# Side-chain changes in an antibody Fv against a Perkinsus barrel protein

The target, a stress-response A/B barrel domain-containing protein from Perkinsus, poses a problem of mixed chemistry. Its site sets charged side chains among nonpolar ones and exposed backbone, so a binder must cover greasy surface without leaving buried polar groups unpaired. All structures and outcomes here are computed predictions, not laboratory measurements.

Target sequence: MSTITHMVCFKLREGVSEETINQLTAKCLSMKDSIPVVKDLQVHRDLGLDPARNQDFMLVVRFGDIEGYQNYASNPIHLGIIENFIKPATVPGSRSAMQFKC

Starting Fv: VH: EVQLVQSGAEVKKPGESLKISCKGSGYGFTLGIIGWVRQMPGKGLEWMGDIGPGISLTTYSEKFKVQVTISADKSISTAYLQWSSLKASDTAMYYCARERLSTGFDNRYELKYWGQGTLVTVSS VL: DIVMTQTPLSLSVTPGQPASISCRSSQSLLDGNGDNLLHWYLQKPGQSPQLLIYKASNRDSGVPDRFSGSGSGTDFTLKISRVEAEDVGVYYCSQDLGTRRTFGQGTKVEIK

Computed backbone of the complex, before any changes:
Amino acid sequence: MSTITHMVCFKLREGVSEETINQLTAKCLSMKDSIPVVKDLQVHRDLGLDPARNQDFMLVVRFGDIEGYQNYASNPIHLGIIENFIKPATVPGSRSAMQFKC
Amino acid sequence: EVQLVQSGAEVKKPGESLKISCKGSGYGFTLGIIGWVRQMPGKGLEWMGDIGPGISLTTYSEKFKVQVTISADKSISTAYLQWSSLKASDTAMYYCARERLSTGFDNRYELKYWGQGTLVTVSS
Amino acid sequence: DIVMTQTPLSLSVTPGQPASISCRSSQSLLDGNGDNLLHWYLQKPGQSPQLLIYKASNRDSGVPDRFSGSGSGTDFTLKISRVEAEDVGVYYCSQDLGTRRTFGQGTKVEIK
Repeated sequence: MSTITHMVCFKLREGVSEETINQLTAKCLSMKDSIPVVKDLQVHRDLGLDPARNQDFMLVVRFGDIEGYQNYASNPIHLGIIENFIKPATVPGSRSAMQFKC
Repeated sequence: EVQLVQSGAEVKKPGESLKISCKGSGYGFTLGIIGWVRQMPGKGLEWMGDIGPGISLTTYSEKFKVQVTISADKSISTAYLQWSSLKASDTAMYYCARERLSTGFDNRYELKYWGQGTLVTVSS
Repeated sequence: DIVMTQTPLSLSVTPGQPASISCRSSQSLLDGNGDNLLHWYLQKPGQSPQLLIYKASNRDSGVPDRFSGSGSGTDFTLKISRVEAEDVGVYYCSQDLGTRRTFGQGTKVEIK
């Protein structure tokens, strides 16, 4: 019954509109339906309580096991979302991530 | 393989408009992030700007922000660089370039893939 | 914008001898993950630029091991242990920290 959780955070680029953030969010959320190994997926925005030090945007993705995470990582749908939505909207070098069991 | 094929050389006069293209192929992505780089004769590389057509986000170097327009047509996997009124100082080689394809573990931003260049000559 | 300063701007080398190119940035290129977002490109005569080194010290696939990158923060070096005729061209450092990338002025490497 061990699940794998992947958390990843980014800073958003200056000038990214709310419409753009909504598009990014919708595309990220769509992976729950389009990638079978994804058991749950959440998208979160920072509250703005410490904008100088905090990240801006977070994904939380859950898998049944490490193999599911590895499948997700190389999945063409996931890679397409990275190239067309995540990278253009986020600050290069701001990515921070961890994986854990829960 | 990712390939970027640019439109052919252009000879223009000052005051004319111009739109040059960069067509991407080689992966199942529509286009990805495409950047434009200028190289004036005998000079170095200058980043002009890039476009992420998936979210319609264009980023410009401050130097080029009012001089050119960067756009894309996702349906044909093509990015564009456009001038409304060319100057002799726009004579240069123009490259398109695309970032390294990321993995699910690491987002990569180095410019791995380059077009062959489009020479633009602007003279009276 | 982050200013990238290369030295020397021109280098004439006897084949088989080493070469060293310096790149300095106006601010640290170290990101929150400990990576230096500094890359090296070679533009051979008549060709498009090609990637040599990414993230300061990692050789791109197919780049000979005589090329090495080092440095961190604001000071970076590209070394060629033994210059060959095919290494002729202009070398550029580049940064992509943040949203606006910049290039150094370039270092032209020629064979004596």

Binder residues carry H: or L: for the heavy or light chain and are numbered sequentially along each; target residues have no prefix. Each trial is compared with the parent, the best design so far, and its changes carry forward only where stated.

1. What does L:G32H do in CDR-L1? Predicted binding is essentially unchanged. Glycine only grazes G93, whereas histidine makes a backbone-to-backbone hydrogen bond with it and rests on S94, with no evident benefit.

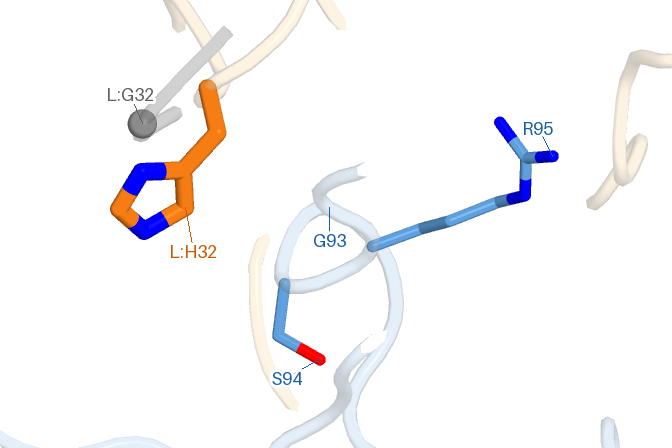
L:G32H near G93, S94 and R95, with the old side chain gray, the new one orange and target residues blue. In every panel, a dashed line is a polar contact in that particular model; the text counts only contacts that most of the models share.

2. How does H:I33D fare in CDR-H1? Predicted affinity decreases sharply. Isoleucine lies against K87 and P88, while the aspartate variant cannot be placed reliably. Losing that nonpolar packing is a plausible cause.

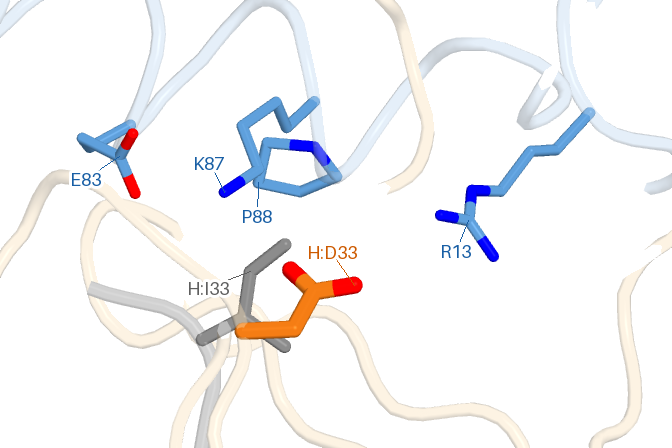
H:I33D laid onto the parent's pose, near K87 and P88.

3. What follows from H:G104I in CDR-H3? The variant ranks lower. Glycine's backbone hydrogen-bonds to that of A73; isoleucine loses this bond and merely brushes A73 and L79. The loop may need glycine's small size or flexibility.

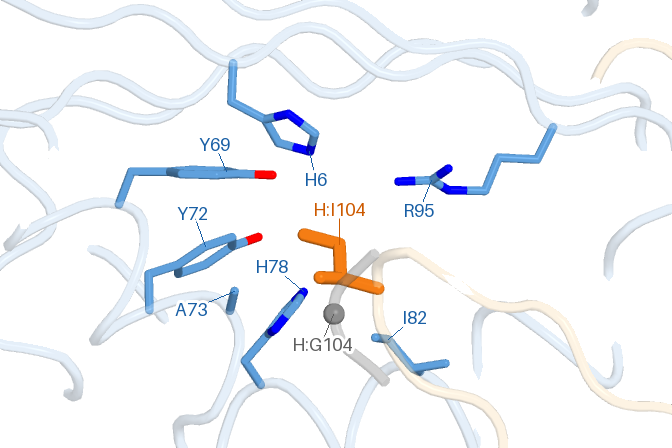
H:G104I near Y69, A73 and H78.

4. Where does H:Y109D, in CDR-H3, leave the design? It is expected to be a much weaker binder. The tyrosine ring covers K87 and P92, which a short carboxylate probably cannot do, though the variant's pose is too uncertain to tell.

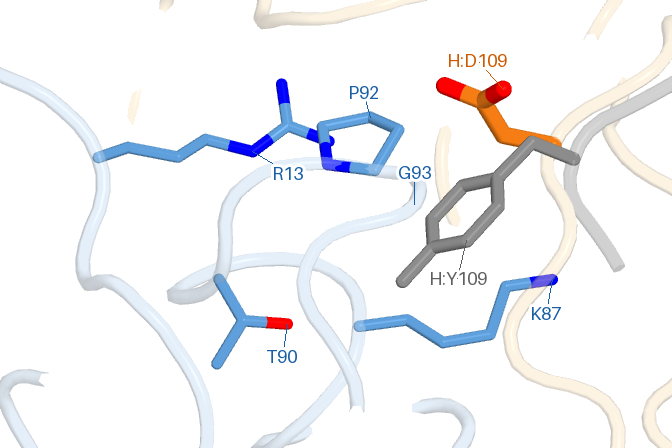
H:Y109D near K87 and P92.

5. What is the effect of H:R100G in CDR-H3? Predicted binding is greatly improved, and the change is kept. Either residue hydrogen-bonds to K87 through its own backbone. Elsewhere, H:L57 gains contact with R13 and H:S102 loses a hydrogen bond to E83. These contacts hardly explain the gain; perhaps glycine lets the loop settle more easily.

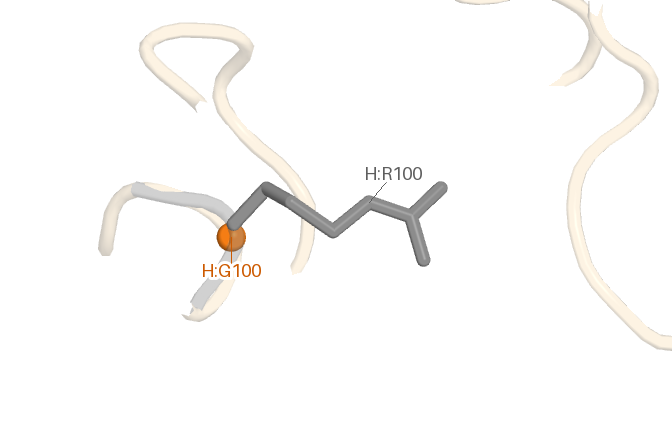
H:R100G, with no target residue close enough to draw.

6. How do H:I33W in CDR-H1 and H:R108D in CDR-H3 fare together? The pair ranks far lower. Tryptophan trades isoleucine's K87 contact for R13, stays against P88 and hydrogen-bonds to its backbone. H:D108 retains arginine's backbone bond to K87. Among other shifts, H:L31 meets E83 and N84, while H:I55 leaves F85 and A89. Neither change can be blamed alone.

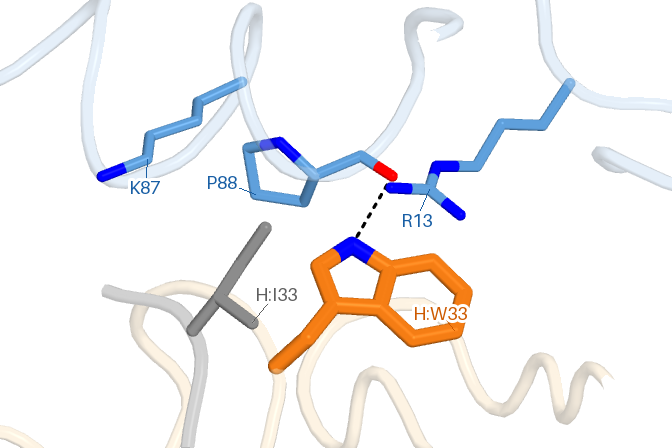
H:I33W near R13, K87 and P88.

7. What happens with H:N107Y in CDR-H3? Predicted affinity increases, making this the new parent. Asparagine scarcely reaches F10 and R95, but tyrosine nestles among F10, I82, I86, K87 and R95, and H:T103 now meets L79. The ring probably fills a largely nonpolar hollow.

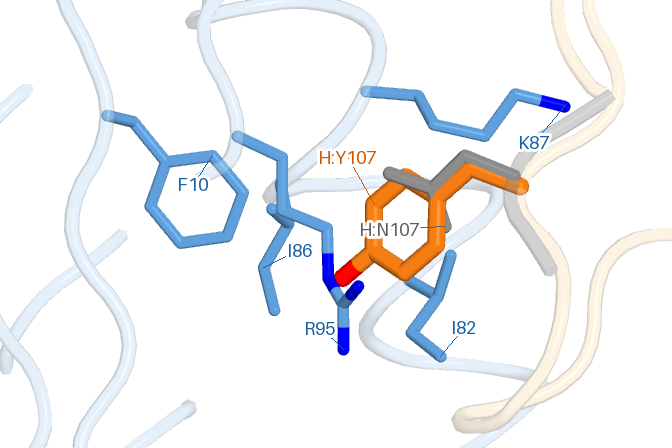
H:N107Y with F10, I82, I86, K87 and R95.

8. How does H:Y109R in CDR-H3 compare? It is predicted to bind far more weakly. Arginine preserves tyrosine's contacts with K87 and P92 and even hydrogen-bonds to the K87 backbone. Since aspartate also fares badly, this surface seems to prefer a neutral ring to either charge.

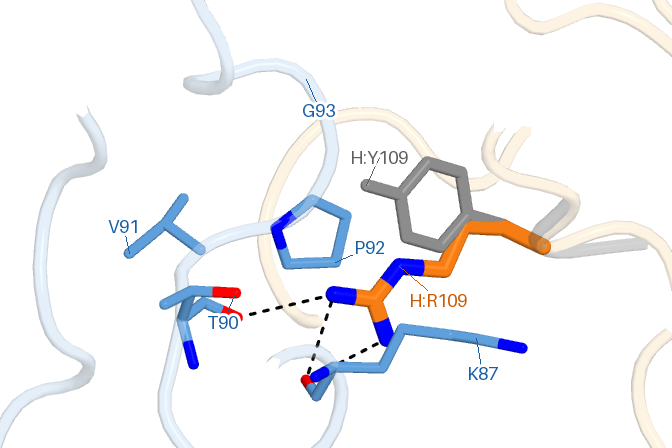
H:Y109R near K87, T90 and P92.

9. What comes of H:I55E in CDR-H2? The variant ranks about level with the parent. Isoleucine touches T20, F85, P88 and A89, whereas glutamate finds no lasting partner. New packing of H:P53 against N84 and P88 may compensate.

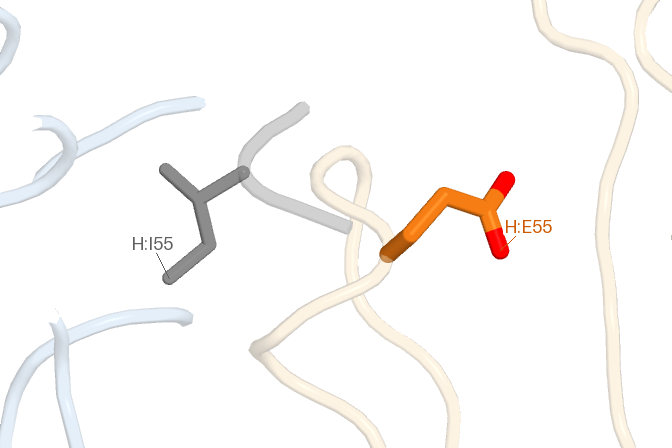
H:I55E, with the parent laid onto the new pose and no target residue close enough to draw.

10. What if H:R98S accompanies H:Y109R in CDR-H3? Predicted binding is greatly reduced. Serine forfeits the salt bridge from H:R98 to E83. H:R109 keeps tyrosine's packing partners and hydrogen-bonds to K87 and T90, but sits near the likewise positive R13. H:Y109R alone already ranks far lower, so the salt bridge's worth remains unclear.

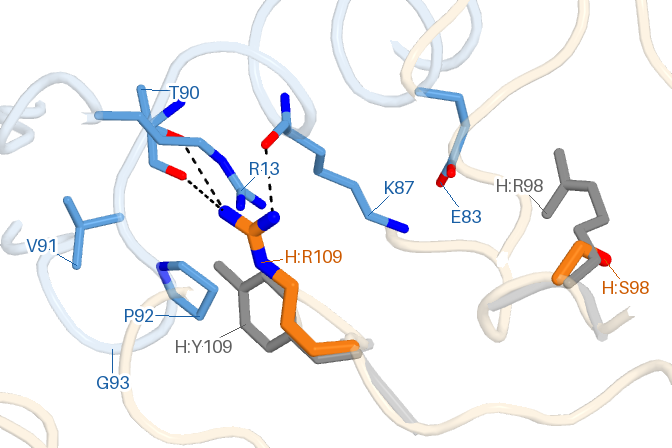
H:R98S and H:Y109R near R13, E83, K87 and P92.

11. How does CDR-H3 respond to H:G104K? Predicted affinity decreases. Lysine leans on A73 but loses the backbone hydrogen bonds that the parent's glycine makes to A73 and R95. H:T103 also leaves L79 and H:F105 leaves Q70, suggesting a displaced loop.

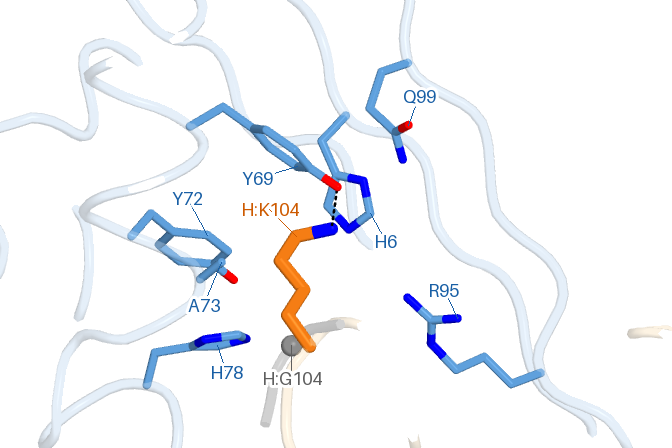
H:G104K near Y69, A73 and R95.

12. And H:G104L at the same position? This variant ranks far lower. Leucine contacts the target's H6, Y69, A73 and H78 and keeps the bond to R95, yet the A73 backbone bond disappears, as does the neighbors' packing against L79 and Q70. Added nonpolar contact apparently cannot replace glycine's fit.

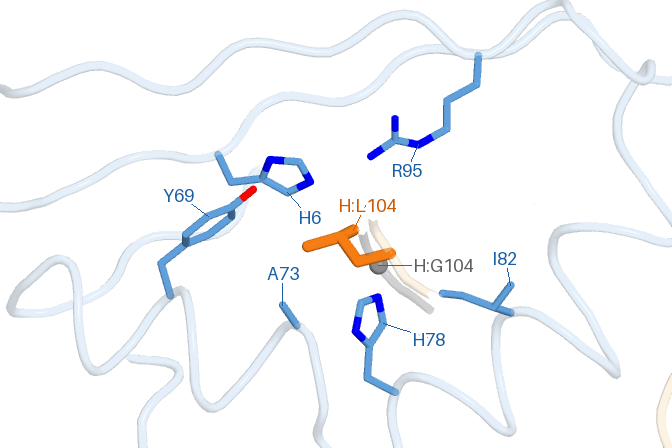
H:G104L near Y69, A73, H78 and R95.

13. What does H:I55Y do in CDR-H2? Predicted binding stays about the same. Tyrosine retains isoleucine's partners, adds Q23 and hydrogen-bonds to the F85 backbone, while H:L57 loses R13 and H:E99 nears the like-charged E83. With glutamate also making little difference, the position appears tolerant.

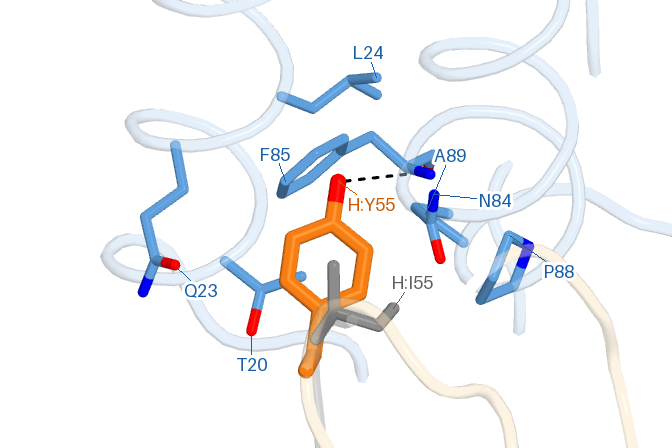
H:I55Y near T20, Q23, F85 and P88.

14. What results from pairing L:G32N with L:N33E in CDR-L1? The design is predicted to bind more tightly, and both changes are kept. Where glycine skims G93, L:N32 hydrogen-bonds to the backbones of G93 and S94 and rests on S94. L:E33 exchanges asparagine's bond to the R95 backbone for packing and a salt bridge with that arginine. Charge pairing plausibly helps, but neither change is tested alone.

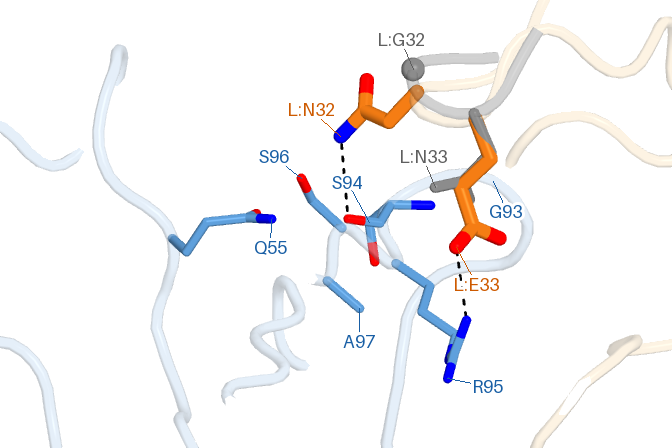
L:G32N and L:N33E near G93, S94 and R95.

15. How about H:G104Y in CDR-H3 with L:G98S in CDR-L3? Predicted affinity decreases steeply. Tyrosine hydrogen-bonds to the target's H6 and Y69 but lacks glycine's backbone bond with A73, and H:F105 leaves Y69 and Q70. Serine loses the backbone bond between L:G98 and P92. The result fits the other H:G104 variants, although either change could contribute.

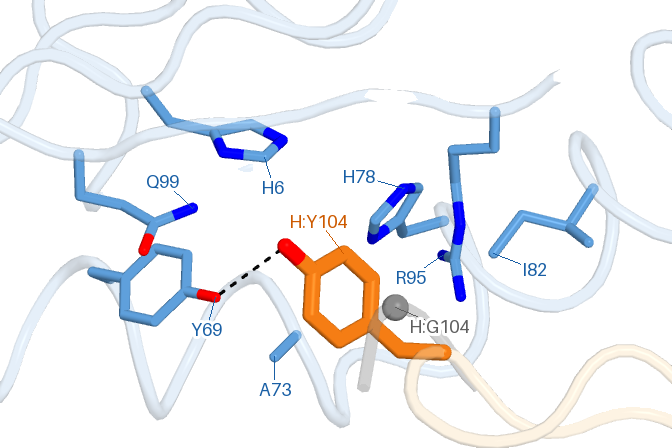
H:G104Y near the target's H6, Y69, A73 and H78.

16. Where does H:G54Q in CDR-H2 rank? It comes out roughly even with the parent. Glycine lies just within reach of Q23, N84 and F85; glutamine settles against N84 and F85 without apparent advantage.

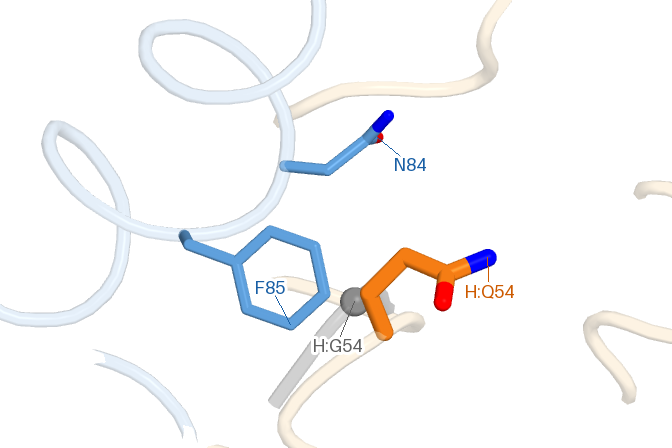
H:G54Q beside N84 and F85.

17. What follows from H:S102K in CDR-H3? The variant is expected to be a weaker binder. Serine's hydroxyl hydrogen-bonds to E83 and K87 in this parent. Lysine keeps the backbone bond to E83, but its side chain instead reaches L79, I82 and the A73 backbone, while H:G104 loses its bonds to A73 and R95. The longer side chain probably disrupts this polar network.

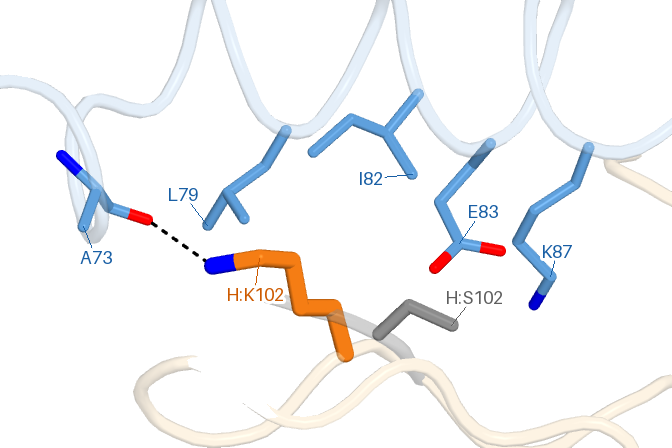
H:S102K near A73, L79, I82, E83 and K87.

The best design overall comes from trial 14 and carries H:R100G, H:N107Y, L:G32N and L:N33E. It ranks far higher than the start, and its interface is predicted with confidence.

Final Fv: VH: EVQLVQSGAEVKKPGESLKISCKGSGYGFTLGIIGWVRQMPGKGLEWMGDIGPGISLTTYSEKFKVQVTISADKSISTAYLQWSSLKASDTAMYYCAREGLSTGFDYRYELKYWGQGTLVTVSS VL: DIVMTQTPLSLSVTPGQPASISCRSSQSLLDNEGDNLLHWYLQKPGQSPQLLIYKASNRDSGVPDRFSGSGSGTDFTLKISRVEAEDVGVYYCSQDLGTRRTFGQGTKVEIK

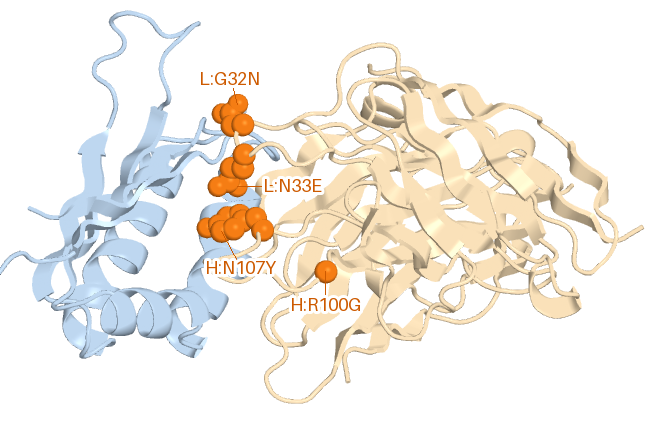
The final complex, with the target pale blue, the binder pale orange and side chains that differ from the start as orange spheres.

The predictions favor an interface carried by CDR-H3, with an aromatic ring at H:107 against F10, I82 and I86, and another at H:109 over K87 and P92. They favor small residues within that loop: glycine at H:100 and H:104, and serine at H:102. Around this core, nonpolar H:I33 covers K87 and P88, while H:R98 and H:E99 pair with E83 and K87, although neither salt bridge is tested alone. In the light chain, the preferred combination is an amide at L:32 beside S94 and an acid at L:33 facing R95.

The changes tried at H:54 and H:55 matter little. The predictions argue against charge at H:109, aspartate at H:33, lysine at H:102 and bulk at H:104, even where the replacement makes new contacts.